Designing a minibinder for an actinomycete single-stranded DNA-binding protein

The target is single-stranded DNA-binding protein from Actinomycetes: MAGETVITIAGNLVDDPELRFTPAGAAVARFRVASTPRTFDRQTNEWRDGEPLFLNCSAWRRLAENTAESLTRGTRVIVTGRLKQRTYDDREGNKRTAYELDAEEIGPSLKSATATVTKNGRNNAQQPTHEPATDPWANSLQQPQYAAEPPF

The starting binder is: DFREQIQILRNEFEEVVSNGGFSREEKREQAKRIQRLLRILKRQLRRKLRSGVSEEEREEIKRLIRDIDWLKKQVKKFLEKIDEAEEEEQ

Predicted complex (target, then binder):
Amino acid sequence: MAGETVITIAGNLVDDPELRFTPAGAAVARFRVASTPRTFDRQTNEWRDGEPLFLNCSAWRRLAENTAESLTRGTRVIVTGRLKQRTYDDREGNKRTAYELDAEEIGPSLKSATATVTKNGRNNAQQPTHEPATDPWANSLQQPQYAAEPPF
Amino acid sequence: DFREQIQILRNEFEEVVSNGGFSREEKREQAKRIQRLLRILKRQLRRKLRSGVSEEEREEIKRLIRDIDWLKKQVKKFLEKIDEAEEEEQ
């Protein structure tokens, strides 16, 4: 059976991402997301936390490096990736199931925070030379007859 | 573990320095990346130090931090050489 299960989860990082490198030099970041639903408690007139969903996540290469640099414990994130399941025997011989999200995209949630975006460095910081805005239609006297369009 | 991680980054830096196939801009980008990664590794080591470790572990972590700081200096010097070469070209 083929097909990957793609999901999106939003939640808070349980701890700072942990960055490691394989012997071949590939970066991998591991982190855990807690998605905690909230329910309104009418007796106290306050919101209360429900049972959290924890999901272990991994990111690779440039995404891993950026994740480890940019995100810390408690940051709310949105992660989209491929959900994988594996079964293993624990120390007592019982079958256990573990889920892991192989992240494709990660971003900070802007629901209650702001962010400053810095692009990774590139050589050729010069902009390509685009032609100057020499527009042969720059005659301001040409406009549709009697038709008025709203300003954008 | 961390010793191996630091050695990987050191090897990558040596490759950046010695690889004639990289343009000056590619060398700058890779050196800056390595600089950021060294900062991240140092932060991870400092967190581990704060978490309460044995005296033996504490001494090892301090040695690793010194190794990271030394390598960060080499990367900084390399970046300065690149900047100097670019300025003379202009």

All structures and judgments of binding here are computed predictions rather than measurements.

The first mutant is p.Arg36Met/p.Arg47Lys, in binder helix 2, where Arg36 forms a salt bridge with target Glu69 and Arg47 with target Asp16. Our calculations indicate that the pair favors complex formation, and it becomes the best design so far. Met36 lies against target Glu65 and Glu69, while Lys47 pairs with both Asp15 and Asp16. Broader packing, fuller use of that acidic loop, or both may be responsible.

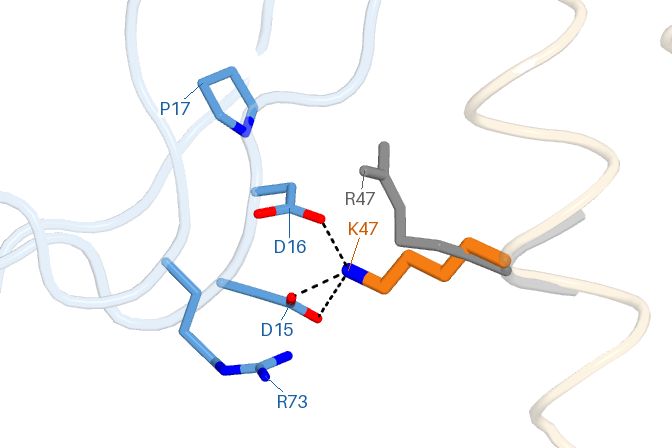
p.Arg47Lys near target Asp15, Asp16 and Arg73, with the old side chain gray, the new one orange and target residues blue. Each close-up shows one of several predicted models, with close polar atoms joined by dashes; only those that persist from model to model count as bonds in the text.

In p.Ile8Val/p.Leu37Met, both original residues rest on target Phe21, and Leu37 also meets Glu65. Against the best design so far, predicted binding is far worse. The contacts survive, and Met37 even adds target Leu19, so they do not explain the loss. A smaller valine or a more flexible methionine may fit the aromatic ring less snugly.

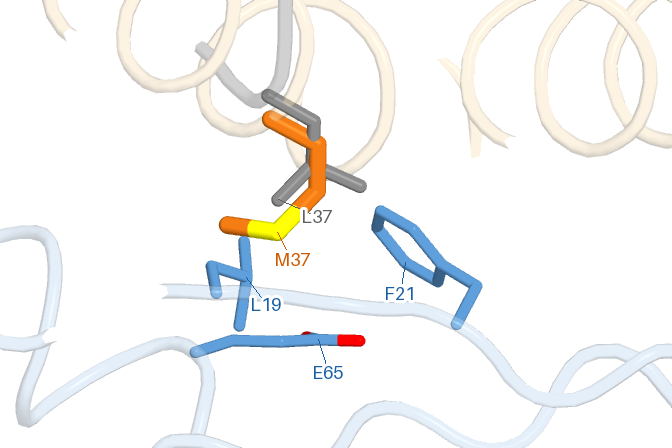
p.Leu37Met with target Leu19, Phe21 and Glu65.

The mutant p.Leu37Phe/p.Arg39Glu/p.Arg43Pro changes the same leucine and two helix 2 arginines that pair with target Glu69. Arg43 also hydrogen-bonds to the backbone of target Ala68. The substitutions sharply reduce predicted binding, and no reliable complex emerges. Each is suspect: phenylalanine adds bulk, glutamate puts a negative charge near Glu69, and proline tends to break helices.

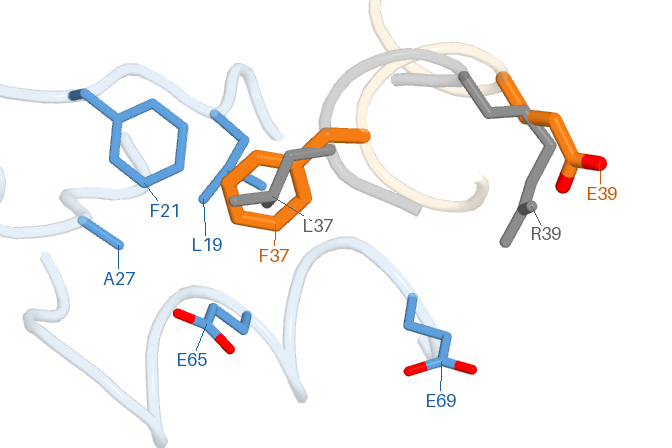
p.Leu37Phe and p.Arg39Glu with target Leu19, Phe21, Glu65 and Glu69.

Next is p.Met36His/p.Ile40Phe. Met36 covers target Glu65 and Glu69, and Ile40 sits against target Leu19, Ala68 and Glu69. With these substitutions, the binder is expected to bind much worse, and it cannot be placed with confidence. Two rigid rings may be too much for a surface that accommodates aliphatic side chains, though either alone could be at fault.

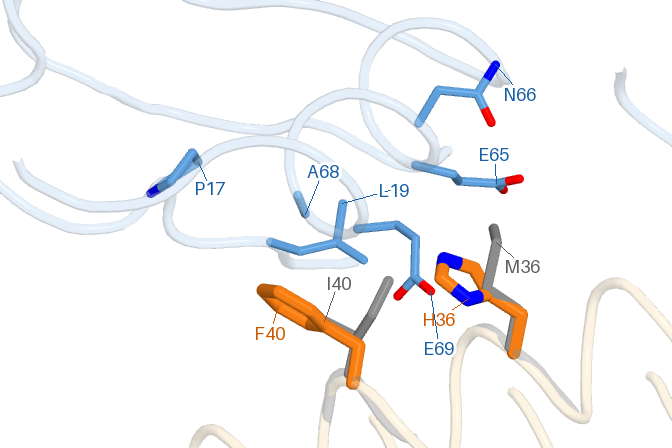
p.Ile40Phe and p.Met36His on the earlier pose, near target Leu19, Glu65, Ala68 and Glu69.

In p.Phe2Tyr/p.Arg24Leu, in helices 1 and 2 respectively, neither original residue makes steady contact with the target. The computed verdict is stabilizing for binding, and this becomes the best design so far. Tyr2 grazes target Glu18, binder Gln44 now packs against Glu18 too, and Leu24 makes no lasting contact. The added hydroxyl may suit the acidic neighbor, but such small contact changes leave the cause uncertain.

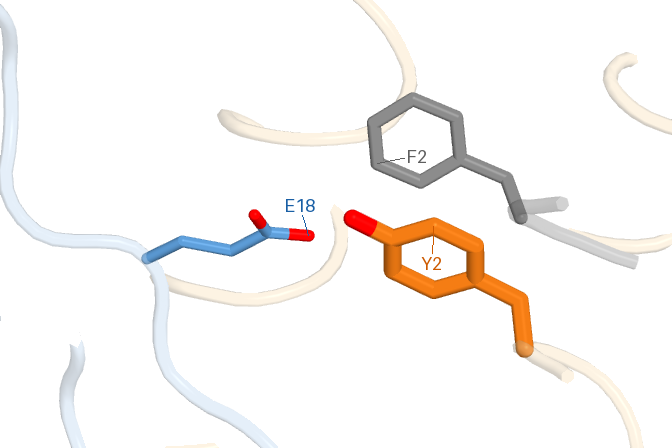
p.Phe2Tyr beside target Glu18.

The mutant p.Asp67Asn/p.Lys81Thr alters two helix 3 residues with no regular target partner. Carrying it, the binder is predicted to attach about as firmly as before, so it is not kept. The pose shifts and Asn67 brushes Pro150 and Pro151 in the target's tail, apparently too lightly to matter. Thr81 finds no partner.

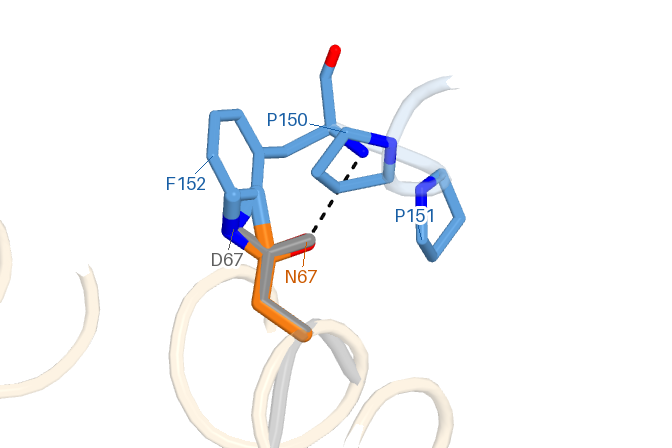
p.Asp67Asn near target Pro150, Pro151 and Phe152, with the old binder overlaid on the new pose.

In p.Arg10Lys/p.Glu29Asp, Arg10 of helix 1 has no steady target contact, while Glu29 of helix 2 lies against target Gly121. Our calculations indicate that the pair is roughly neutral toward complex formation, and it is set aside. Despite a shifted pose, Asp29 still reaches Gly121 and Lys10 remains unengaged. Both substitutions preserve charge, which may make them easy to tolerate.

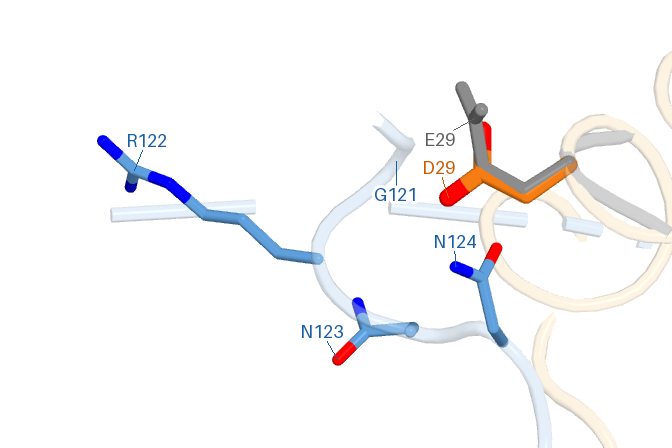
p.Glu29Asp beside target Gly121 through Asn124, with the old binder overlaid on the new pose.

The mutant p.Phe22Leu/p.Gln35Arg/p.Asp67Asn changes a loop residue and one each in helices 2 and 3, none in steady contact with the target. Predicted binding is about equivalent to the best design so far, which stays in place. The new side chains also remain unengaged, probably explaining why little changes.

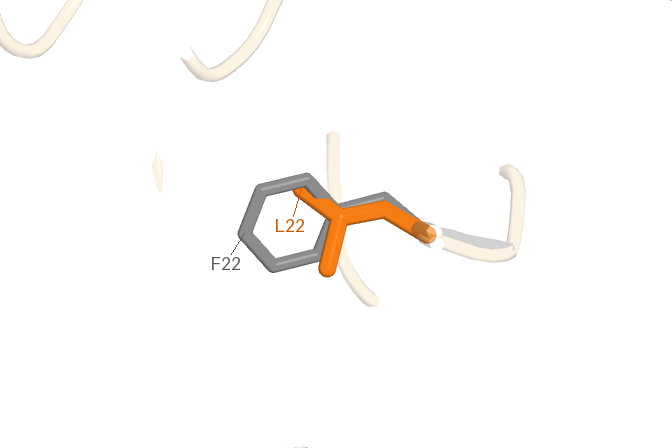
p.Phe22Leu, with the old binder overlaid on the new pose and no target residue close enough to draw.

In p.Tyr2Trp/p.Glu4Gly, the original helix 1 residues lightly touch target Glu18 and Pro23, respectively. The substitutions leave predicted binding much as it was and are not kept. In a shifted pose, Trp2 lies on target Arg20, Gly4 loses contact, and binder Arg33 packs against target Arg62. Any gain from the larger ring may be offset by glycine's poor helix propensity.

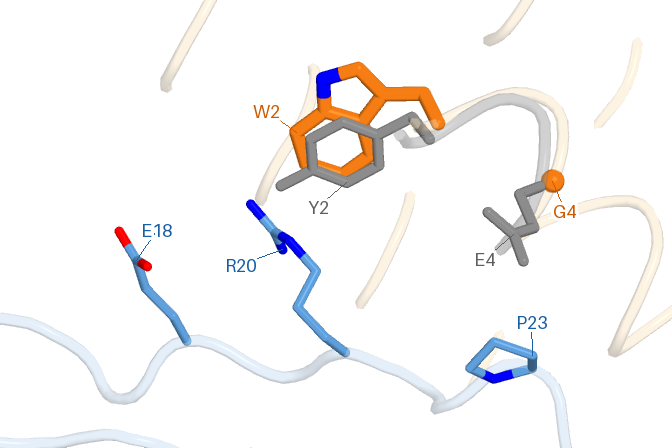
p.Tyr2Trp and p.Glu4Gly with target Glu18, Arg20 and Pro23.

Next is p.Gln5Leu/p.Glu29Phe/p.Ile40Met. Gln5, in helix 1, packs against target Arg20 and Phe21 and hydrogen-bonds to the Phe21 backbone. Glu29 touches target Gly121, and Ile40 meets Leu19, Ala68 and Glu69. This binder is expected to bind far worse, with no dependable docking position. Leucine has no side-chain group for that hydrogen bond, and methionine lacks isoleucine's compact branching, but neither effect can be separated from that of Phe29.

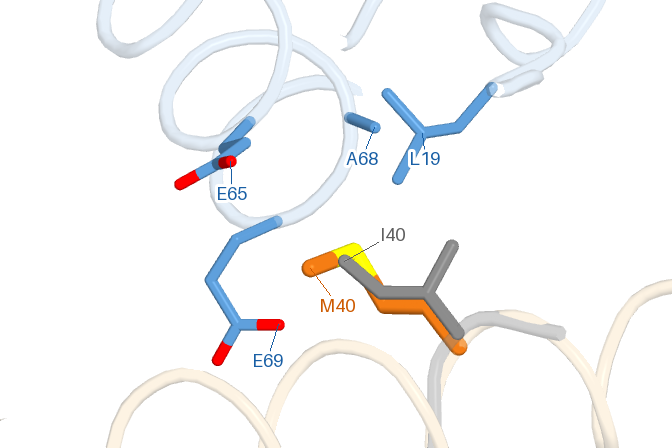
p.Ile40Met on the earlier pose, near target Leu19, Glu65, Ala68 and Glu69.

In p.Phe22Tyr/p.Gln44Asn, Phe22 has no steady partner, whereas Gln44 of helix 2 packs against target Glu18 and Leu19 and hydrogen-bonds to the Leu19 backbone. The computed verdict is strongly destabilizing for binding. Tyr22 stays unengaged, while Asn44 loses the hydrogen bond and only skims Leu19. The likeliest reason is that an amide one carbon shorter cannot reach the target strand.

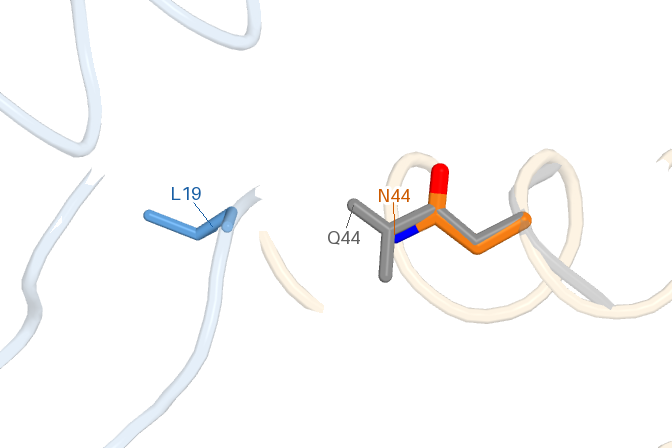
p.Gln44Asn beside target Leu19, with the old binder overlaid on the new pose.

The mutant p.Arg33Asn/p.Ile40Lys replaces the helix 2 arginine paired with target Glu65 and the isoleucine against Leu19, Ala68 and Glu69. Carrying it, the binder is predicted to attach far less firmly, and no trustworthy arrangement is found. Asparagine cannot form the salt bridge, and lysine brings a charge to a partly nonpolar patch. Either could account for the loss.

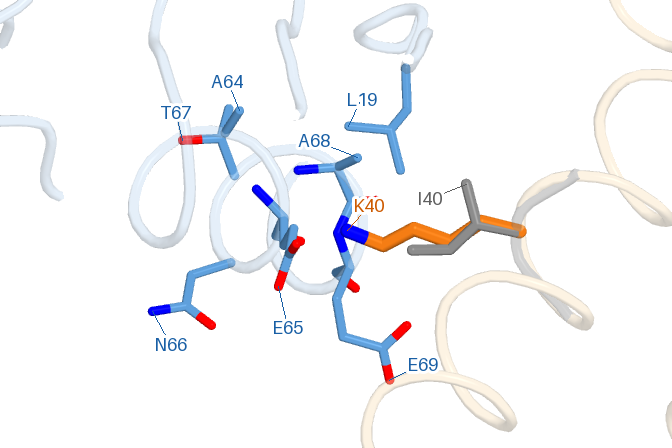
p.Ile40Lys on the earlier pose, near target Leu19, Glu65, Ala68 and Glu69.

In p.Glu12Thr/p.Arg43Ile, Glu12 of helix 1 just reaches target Gly25, and Arg43 hydrogen-bonds to the backbone of target Ala68. Our calculations indicate that the pair disfavors complex formation. The pose shifts, and neither new residue holds a contact. Losing the arginine's hydrogen bond is a plausible cause, although two beta-branched side chains may also suit the helices less well.

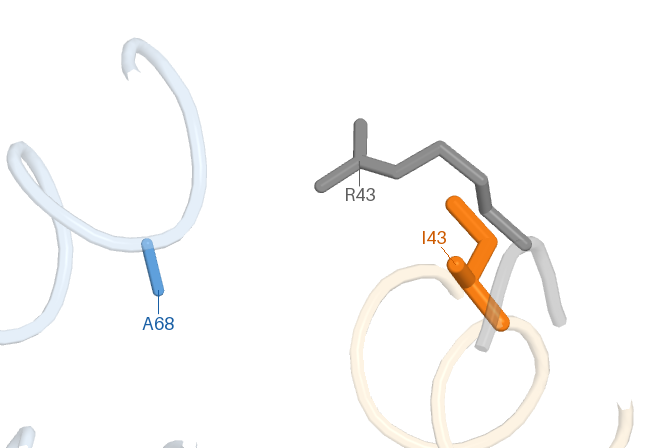
p.Arg43Ile beside target Ala68.

The mutant p.Arg39Ile/p.Gln44Phe changes the residues that form a salt bridge with target Glu69 and a hydrogen bond to the Leu19 backbone. Compared with the best design so far, predicted binding is far worse, and the complex is too uncertain to interpret. Neither hydrophobic replacement can make those polar interactions, which probably contributes.

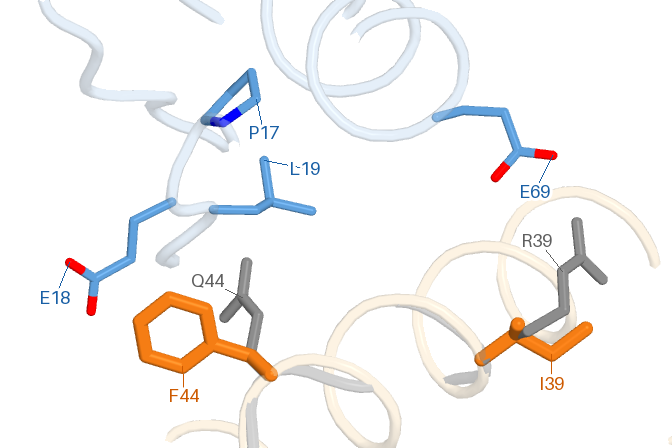
p.Gln44Phe and p.Arg39Ile on the earlier pose, near target Glu18, Leu19 and Glu69.

In p.Gln5Asp/p.Asp67Asn/p.Lys81Thr, Gln5 contacts target Arg20 and Phe21, including the Phe21 backbone, while the two helix 3 residues have no steady partners. The substitutions boost predicted binding, making this the best design so far. Asp5 keeps the packing and backbone hydrogen bond and adds a salt bridge to Arg20. As the pose shifts, binder Asp1 makes a backbone hydrogen bond with Arg20, Tyr2 hydrogen-bonds to Glu18 and lies on Arg20, and Asn67 meets target Pro150. Since p.Asp67Asn/p.Lys81Thr alone is about neutral, the gain points to Asp5, probably through its charge complementing Arg20.

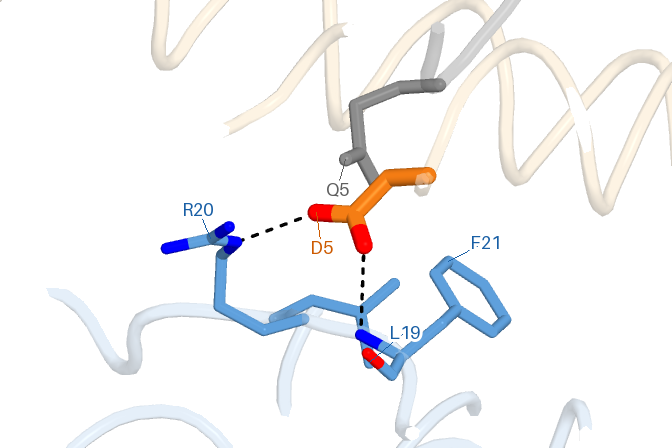
p.Gln5Asp with target Leu19, Arg20 and Phe21.

The overall best design carries p.Phe2Tyr/p.Gln5Asp/p.Arg24Leu/p.Arg36Met/p.Arg47Lys/p.Asp67Asn/p.Lys81Thr. It has a confidently modelled interface and is predicted to bind far better than the starting binder.

Its sequence is: DYREDIQILRNEFEEVVSNGGFSLEEKREQAKRIQMLLRILKRQLRKKLRSGVSEEEREEIKRLIRNIDWLKKQVKKFLETIDEAEEEEQ

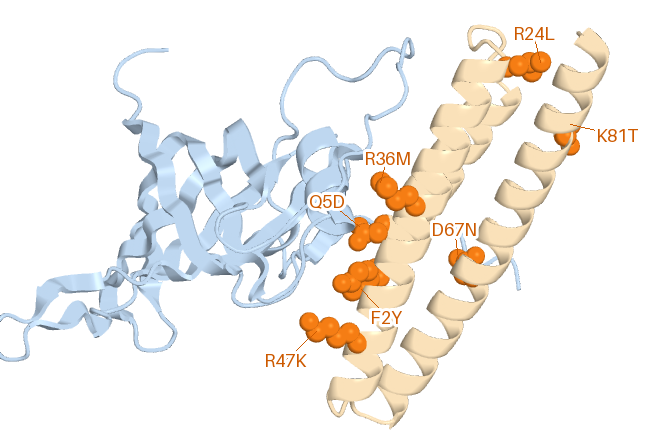
The whole final complex, with the target pale blue, the binder pale orange and side chains that differ from the start as orange spheres.

The predictions favor a binder that meets the target's Glu18 to Phe21 strand with well-placed polar groups: aspartate at binder position 5 for Arg20 and the Phe21 backbone, glutamine at 44 for the Leu19 backbone, and tyrosine at 2 for Glu18. Beside these they favor branched aliphatic residues, with binder Ile8, Leu9 and Leu41 around target Phe21, Leu37 against Glu65, and Ile40 against Leu19 and Ala68. The acidic patches are matched by binder Arg33 at Glu65, Arg39 at Glu69 and Lys47 at Asp15 and Asp16, with Met36 lying across the two glutamates.

The predictions argue against reshaping positions 37 and 40, shortening Gln44 or making it hydrophobic, and removing the arginines at 33, 39 or 43, although Arg43 has no steady contact in the final model. Each of these substitutions comes with others, so the individual blame is inferred. Modest changes at peripheral binder positions such as 10, 35, 67 and 81 appear to be tolerated.